The target is a diguanylate cyclase from Campylobacter concisus, possibly just one domain of it.

Target sequence: MEEKEMAKNILNHDPLTGLLNRASMQQILNQKELYENRDFAIVMCDIDNFKKINDTYGHSAGDAVLKSLSGIFKSTFRDEDRVARFGGEEFLAVVTGIKKDAAVNVVERVRETLNKNIVEFENIKINATMTFGVVAHDGTGEFSLEKMIKQADELLYVGKRNGKNIVMSADYDPKG

Starting nanobody, numbered sequentially rather than by an antibody scheme: EVQLVESGGGLVQAGGSLRLSCVASGITLGDGFVAWYRQPPGNERDWVATIIGSITVYADSVKGRFTVSRDNAKNTLYLQMNSLEPEDTATYYCWDDENEIWGQGTLVTVSS

This is the structural model for those sequences.
Amino acid sequence: MEEKEMAKNILNHDPLTGLLNRASMQQILNQKELYENRDFAIVMCDIDNFKKINDTYGHSAGDAVLKSLSGIFKSTFRDEDRVARFGGEEFLAVVTGIKKDAAVNVVERVRETLNKNIVEFENIKINATMTFGVVAHDGTGEFSLEKMIKQADELLYVGKRNGKNIVMSADYDPKG
Amino acid sequence: EVQLVESGGGLVQAGGSLRLSCVASGITLGDGFVAWYRQPPGNERDWVATIIGSITVYADSVKGRFTVSRDNAKNTLYLQMNSLEPEDTATYYCWDDENEIWGQGTLVTVSS
């Protein structure tokens, strides 16, 4: 890898997980022309009970969980999809070229893979699950990526409130 | 001072319909997160439906049969229940997430 490309990777990626960092994802989201007249979905993801994992096993165990889950993201989302670590235990994905039901199927595959995943760290076995909020749109009319993220985050919260380890989805509401 | 009051419950035959209301006082429901839950006899409280902004989401057991809505002018949350089944028998509660309050509940009994 050229030094120039390595420097860009450091600037644009989260050093722990190798996913895009929040700043890089925000720049991708700000390029609204990439989404106009195209099917796409915003996916907010959050690790269930991550604080409890850190409190029980320590932050190094939490880091191992983050790395393991990020590997699943990289292997399950397509190369054209964009996936970022958006917060400490929070991830955002942008999926293009597919409608809501297909986007939900992709996210369900991620969720199911996570359910089977066992993170082994210093002889400790950890199974971590995630909750997801999916908001889909066809890129027509007036829309706001910021509003879509807010709606995906709200759906994520509904899932967290009502059992965790679930995918909540809706079509974008331009009035919300 | 702050309360949610459910009404509209009652006895109905299977296949029937009921419309529940939840009137808020002391708070404004607005575009916030408000939800319906139900507690079947002898069981835990189960989620039924949520409205946030204009987005609605439903538990699988009620999809296609129940519709949640709100009327901000009346500060009221509604639950339209169609094609009722005996398994829908429960006390129904509304929930306002911002203020973390429950209503008192309204009993729905669906007879065979």

Every structure and outcome here was predicted by computer, and none was measured in an assay.

## Phe33Leu

Phe33Leu, in the binder's CDR1, was predicted to improve binding. The phenylalanine had rested against the target's Tyr157 and Val158, and the smaller leucine kept only Tyr157. The gains came elsewhere: the binder's framework Tyr37 formed a hydrogen bond to the target's Arg161, while in CDR2, Ile55 reached the target's Asp173 and Val57 met its Leu155. Removing the rigid ring may have let the rest of the nanobody settle closer. This candidate became the template.

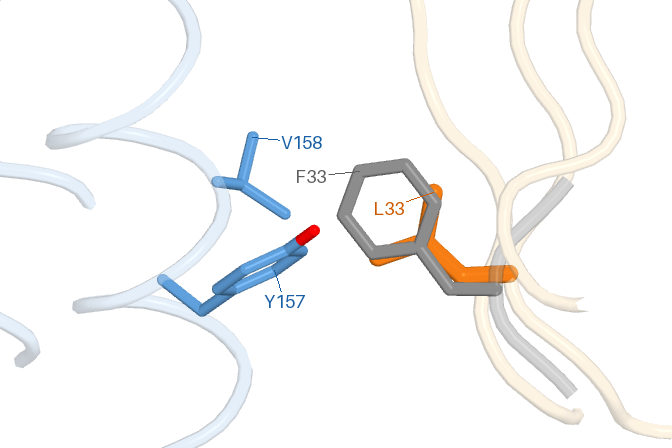
Phe33Leu beside the target's Tyr157 and Val158, with the old side chain in gray, the new one in orange and target residues in blue. Only one of the repeated predictions is pictured each time, with dashes for its possible hydrogen bonds; only those that persist from model to model count as bonds in the text.

## Thr28Asp

With Thr28Asp, the modelled interface was essentially unchanged. Neither side chain made a lasting contact with the target from this CDR1 position, so the added negative charge apparently had nothing to attract or repel. The template kept its threonine.

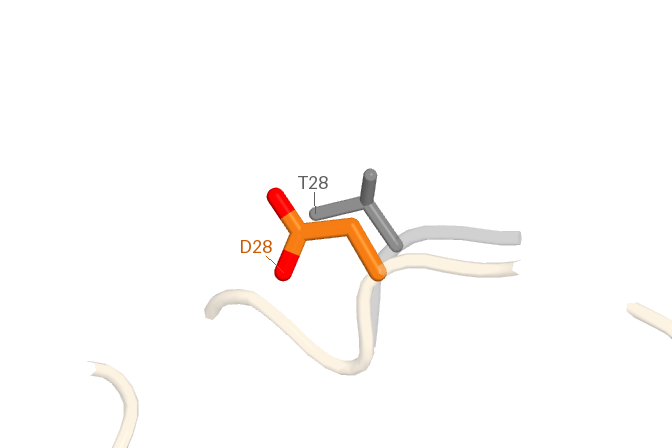
Thr28Asp, with no target residue near enough to be drawn.

## Trp95Val + Asp97Val

The CDR3 pair Trp95Val + Asp97Val was far less likely to bind, by the model. In the template, Trp95 lay against the target's Arg161, and Asp97 both touched and hydrogen-bonded to its Tyr157. Valine is short and has no side-chain group for hydrogen bonding, so it may have replaced neither interaction. The model could not place this candidate reliably, and the blame could not be divided between the mutations. Both were dropped.

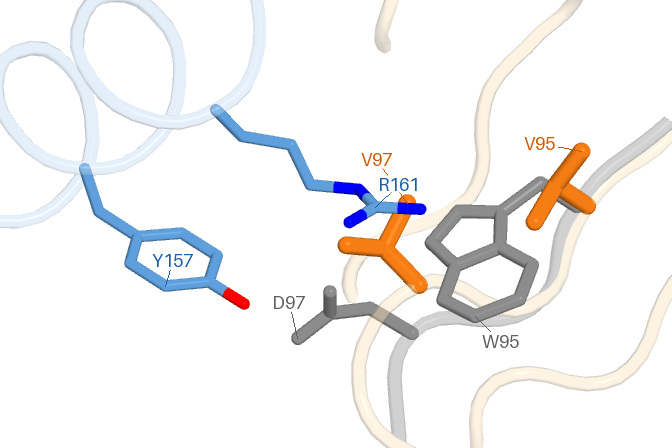
Trp95Val + Asp97Val laid onto the template's pose, near the target's Tyr157 and Arg161.

## Leu33Phe + Val34Leu

Leu33Phe + Val34Leu was expected to reduce affinity. The restored CDR1 ring touched the target's Tyr157, Val158 and Arg161, and the binder's Asp97 gained a salt bridge to Arg161. However, the binder's Val57 lost the target's Leu155, and position 34 had no stable contact before or after. The result agreed with the earlier preference for leucine over phenylalanine, though Val34Leu may also have contributed. New contacts around a mutation did not guarantee a better interface, and the template stood.

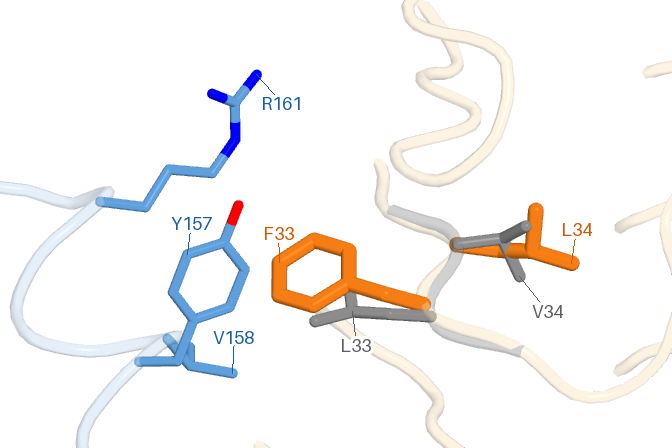
Leu33Phe + Val34Leu, with the target's Tyr157, Val158 and Arg161.

## Val57Ile

Val57Ile was predicted to destabilize the complex severely. The CDR2 valine had made a hydrophobic contact with the target's Leu155, and with isoleucine no dependable binding arrangement emerged. One extra methylene group might have overfilled a snug spot, but the contacts alone did not explain so large an effect. Valine stayed.

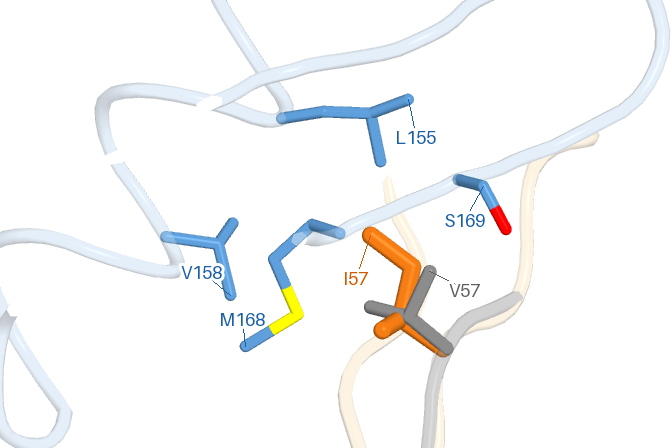
Val57Ile laid onto the template's pose, near the target's Leu155, Val158, Met168 and Ser169.

## Leu33Ile + Thr50Ala

The modelled interface deteriorated sharply with Leu33Ile + Thr50Ala. The binder's Leu33 had touched the target's Tyr157, and Thr50 in CDR2 had touched the neighboring Val158. Isoleucine branches closer to the backbone than leucine, and alanine offers less surface than threonine, so either could have spoiled the fit against this helix. The candidate's placement was too uncertain to tell, and neither mutation was kept.

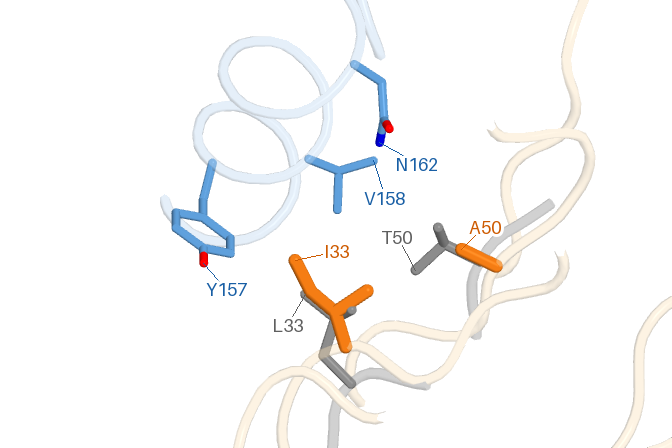
Leu33Ile + Thr50Ala laid onto the template's pose, near the target's Tyr157, Val158 and Asn162.

## Ile55Leu + Asp97Ile

Ile55Leu + Asp97Ile was predicted to impair binding greatly. The binder's Ile55 had fitted among the target's Gln151, Ala170 and Asp173, and leucine has the same size but a different shape. In CDR3, isoleucine could not preserve Asp97's hydrogen bond to the target's Tyr157. No trustworthy pose was found, leaving open which change mattered, and the template was retained.

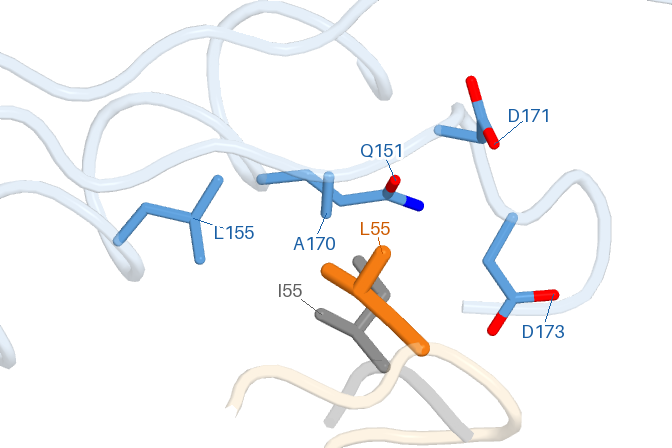
The Ile55Leu mutation, with the target's Gln151, Leu155, Ala170 and Asp173.

## Thr50His

Thr50His made the nanobody much less likely to bind, according to the model, which could no longer settle on a docking position. The compact CDR2 threonine had sat against the target's Val158, where a larger, polar ring plausibly lacked room. The mutation was discarded.

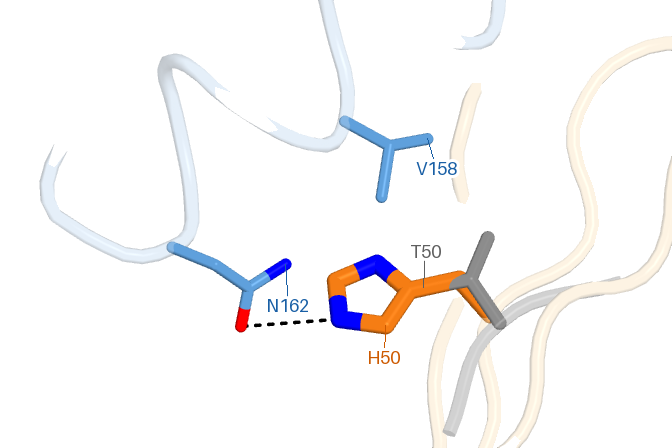
Thr50His next to the target's Val158 and Asn162.

## Thr50Leu

Thr50Leu was expected to reduce affinity drastically, and it too gave no reliable pose. Leucine would ordinarily suit a hydrophobic partner like the target's Val158, so polarity alone seemed a poor explanation for the histidine result. Both replacements were larger than threonine, suggesting that space was the constraint. The binder kept Thr50.

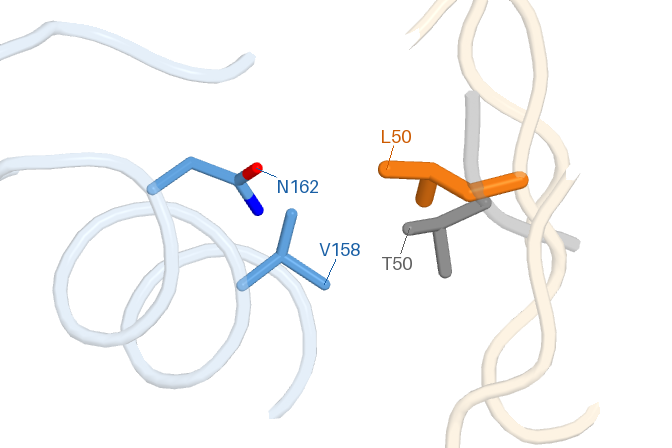
Thr50Leu next to the target's Val158 and Asn162.

## Leu33Arg + Ile55Val

A large loss of complex stability was predicted for Leu33Arg + Ile55Val. The binder's Leu33, which touched the target's Tyr157, gave way to a positive charge that might have been repelled by the target's nearby Arg161. Valine shortened the CDR2 side chain that had spanned the target's Gln151, Ala170 and Asp173. Either could have been responsible, since the model offered no convincing pose to inspect. The template did not change.

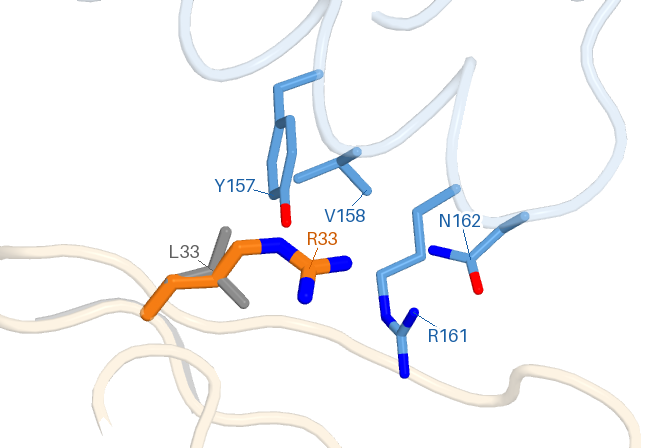
The Leu33Arg mutation laid onto the template's pose, near the target's Tyr157, Val158, Arg161 and Asn162.

## Leu33Met + Asp97Met

The modelled interface improved with Leu33Met + Asp97Met. In CDR1, Met33 held on to the target's Tyr157 and added Val158. In CDR3, Met97 still lay against Tyr157 but gave up the aspartate's hydrogen bond, which was evidently dispensable in this combination. The binder's Ser54 also lost a hydrogen bond to the target's Asp173, though its backbone one remained.

Methionine is hydrophobic, unbranched and flexible, so it may have molded to the helix better than the branched residues tried at these positions. Neither mutation could be credited alone, and both entered the new template.

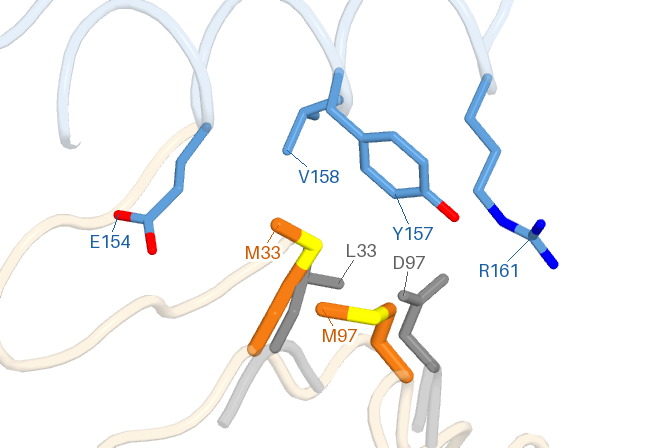
Leu33Met + Asp97Met, with the target's Glu154, Tyr157, Val158 and Arg161.

## Trp95Glu

Trp95Glu was expected to enhance affinity. The CDR3 tryptophan had simply leaned on the target's Arg161, whereas glutamate formed a salt bridge with it. The binder's Met97 now touched Arg161 too, and Met33 reached the target's Glu154. Pairing the arginine with an opposite charge was the likeliest source of the gain, perhaps helped by the room freed for the methionines. This candidate took over as the template.

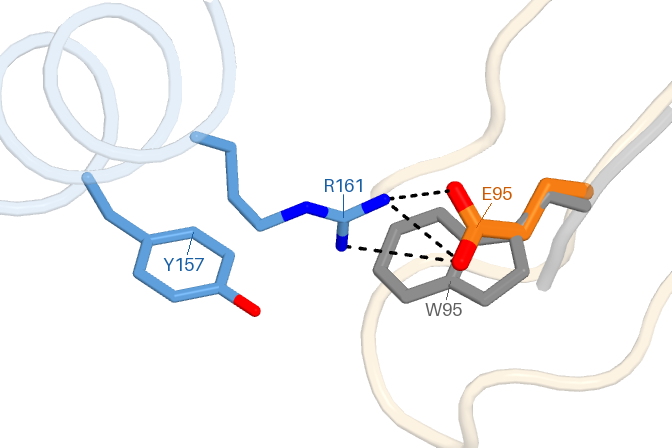
Trp95Glu, with the target's Tyr157 and Arg161.

## Ile52Leu + Ser54Leu

Ile52Leu + Ser54Leu, both in CDR2, was predicted to impair binding. Leu52 touched the target's Glu154 just as isoleucine had. Leu54 kept the backbone hydrogen bond to the target's Asp173 and also rested against that residue. A greasy side chain beside a carboxylate may have been unfavorable, but no lost contact accounted for the decline. The pair was not adopted.

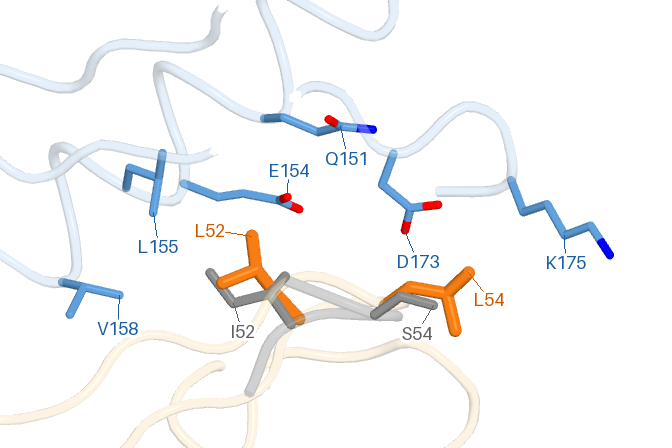
Ile52Leu + Ser54Leu, with target residues including Glu154 and Asp173.

## Met33Tyr + Glu95Thr

By the model, Met33Tyr + Glu95Thr was far less likely to bind, and its position on the target was unresolved. Threonine could not supply the binder's salt bridge to the target's Arg161. Tyrosine put a stiff ring where Met33 had touched the target's Glu154 and Tyr157. Both were plausible liabilities, given the earlier results at these positions, but they were not separated. The template was left as it was.

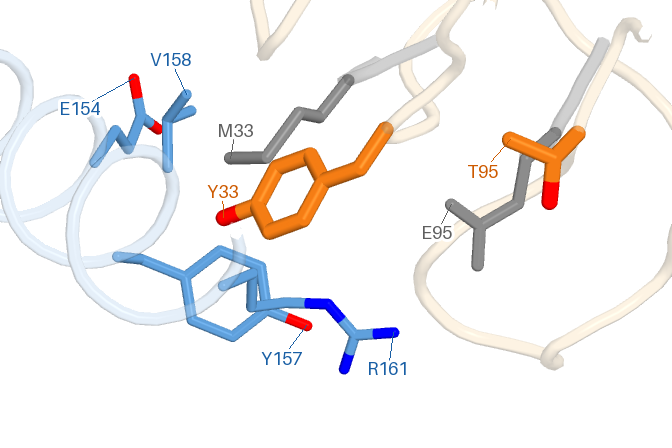
Met33Tyr + Glu95Thr laid onto the template's pose, near the target's Glu154, Tyr157, Val158 and Arg161.

## Gly53Met

Under Gly53Met, the modelled interface deteriorated. The CDR2 glycine had only grazed the target's Asp173. Methionine reached the target's Lys175 and Gly176, and the binder's Ser54 regained its second hydrogen bond to Asp173, so the contacts did not explain the result. Possibly the loop needed glycine's backbone freedom, or touching the end of the target chain was worth little. Glycine remained.

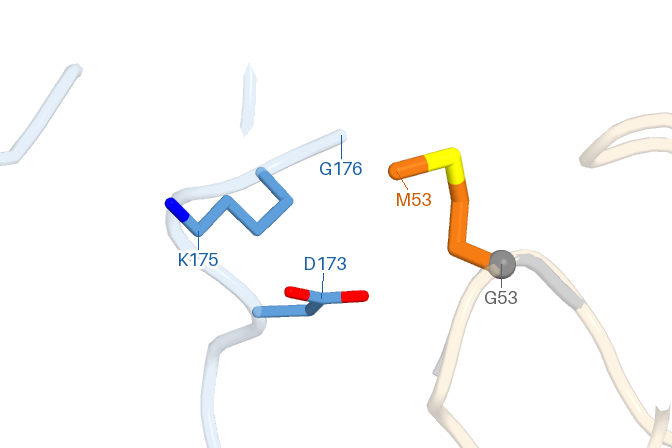
Gly53Met, with the target's Asp173, Lys175 and Gly176.

## What the predictions favor

The best design was the Trp95Glu candidate, which differed from the start by Phe33Met + Trp95Glu + Asp97Met. It had a confidently modelled interface and was predicted to bind far better than the starting nanobody.

Final sequence: EVQLVESGGGLVQAGGSLRLSCVASGITLGDGMVAWYRQPPGNERDWVATIIGSITVYADSVKGRFTVSRDNAKNTLYLQMNSLEPEDTATYYCEDMENEIWGQGTLVTVSS

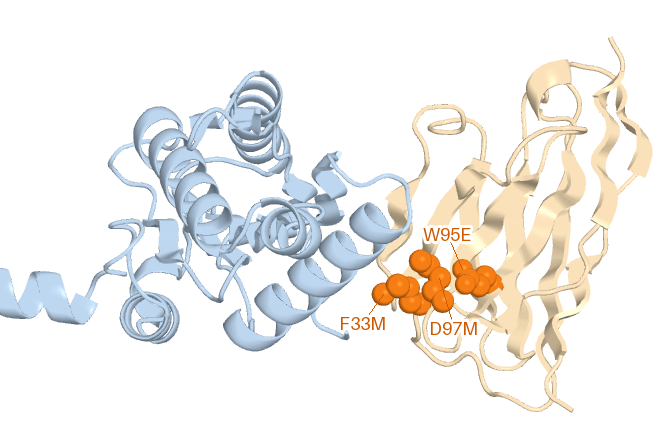
The final complex, with the target in pale blue, the binder in pale orange and the side chains that differ from the start as orange spheres.

The interface centered on the target helix carrying Glu154, Tyr157, Val158 and Arg161. Here the predictions favored an acidic side chain at binder position 95 to pair with Arg161, and flexible hydrophobic ones at 33 and 97, with Met33 against Glu154 and Tyr157 and Met97 against Arg161. Two framework aromatics, never mutated, supported them: Tyr37 hydrogen-bonded to the target's Arg161 and Asn162, and Trp47 covered its Val158, Asn162 and Met168.

In CDR2, the predictions favored the original residues. These included compact Thr50 against the target's Val158, Ile52 against Glu154, Ser54 with its backbone bond to Asp173, and Ile55 among Gln151, Ala170 and Asp173.

The clearest changes to avoid were bulkier side chains at binder positions 50, 53 and 57, each of which impaired predicted binding on its own. Phenylalanine at 33 also fared worse than leucine. Tyrosine, isoleucine or arginine at 33, and residues branched near the backbone at 95 or 97, looked unfavorable too, although they were tried only alongside other mutations.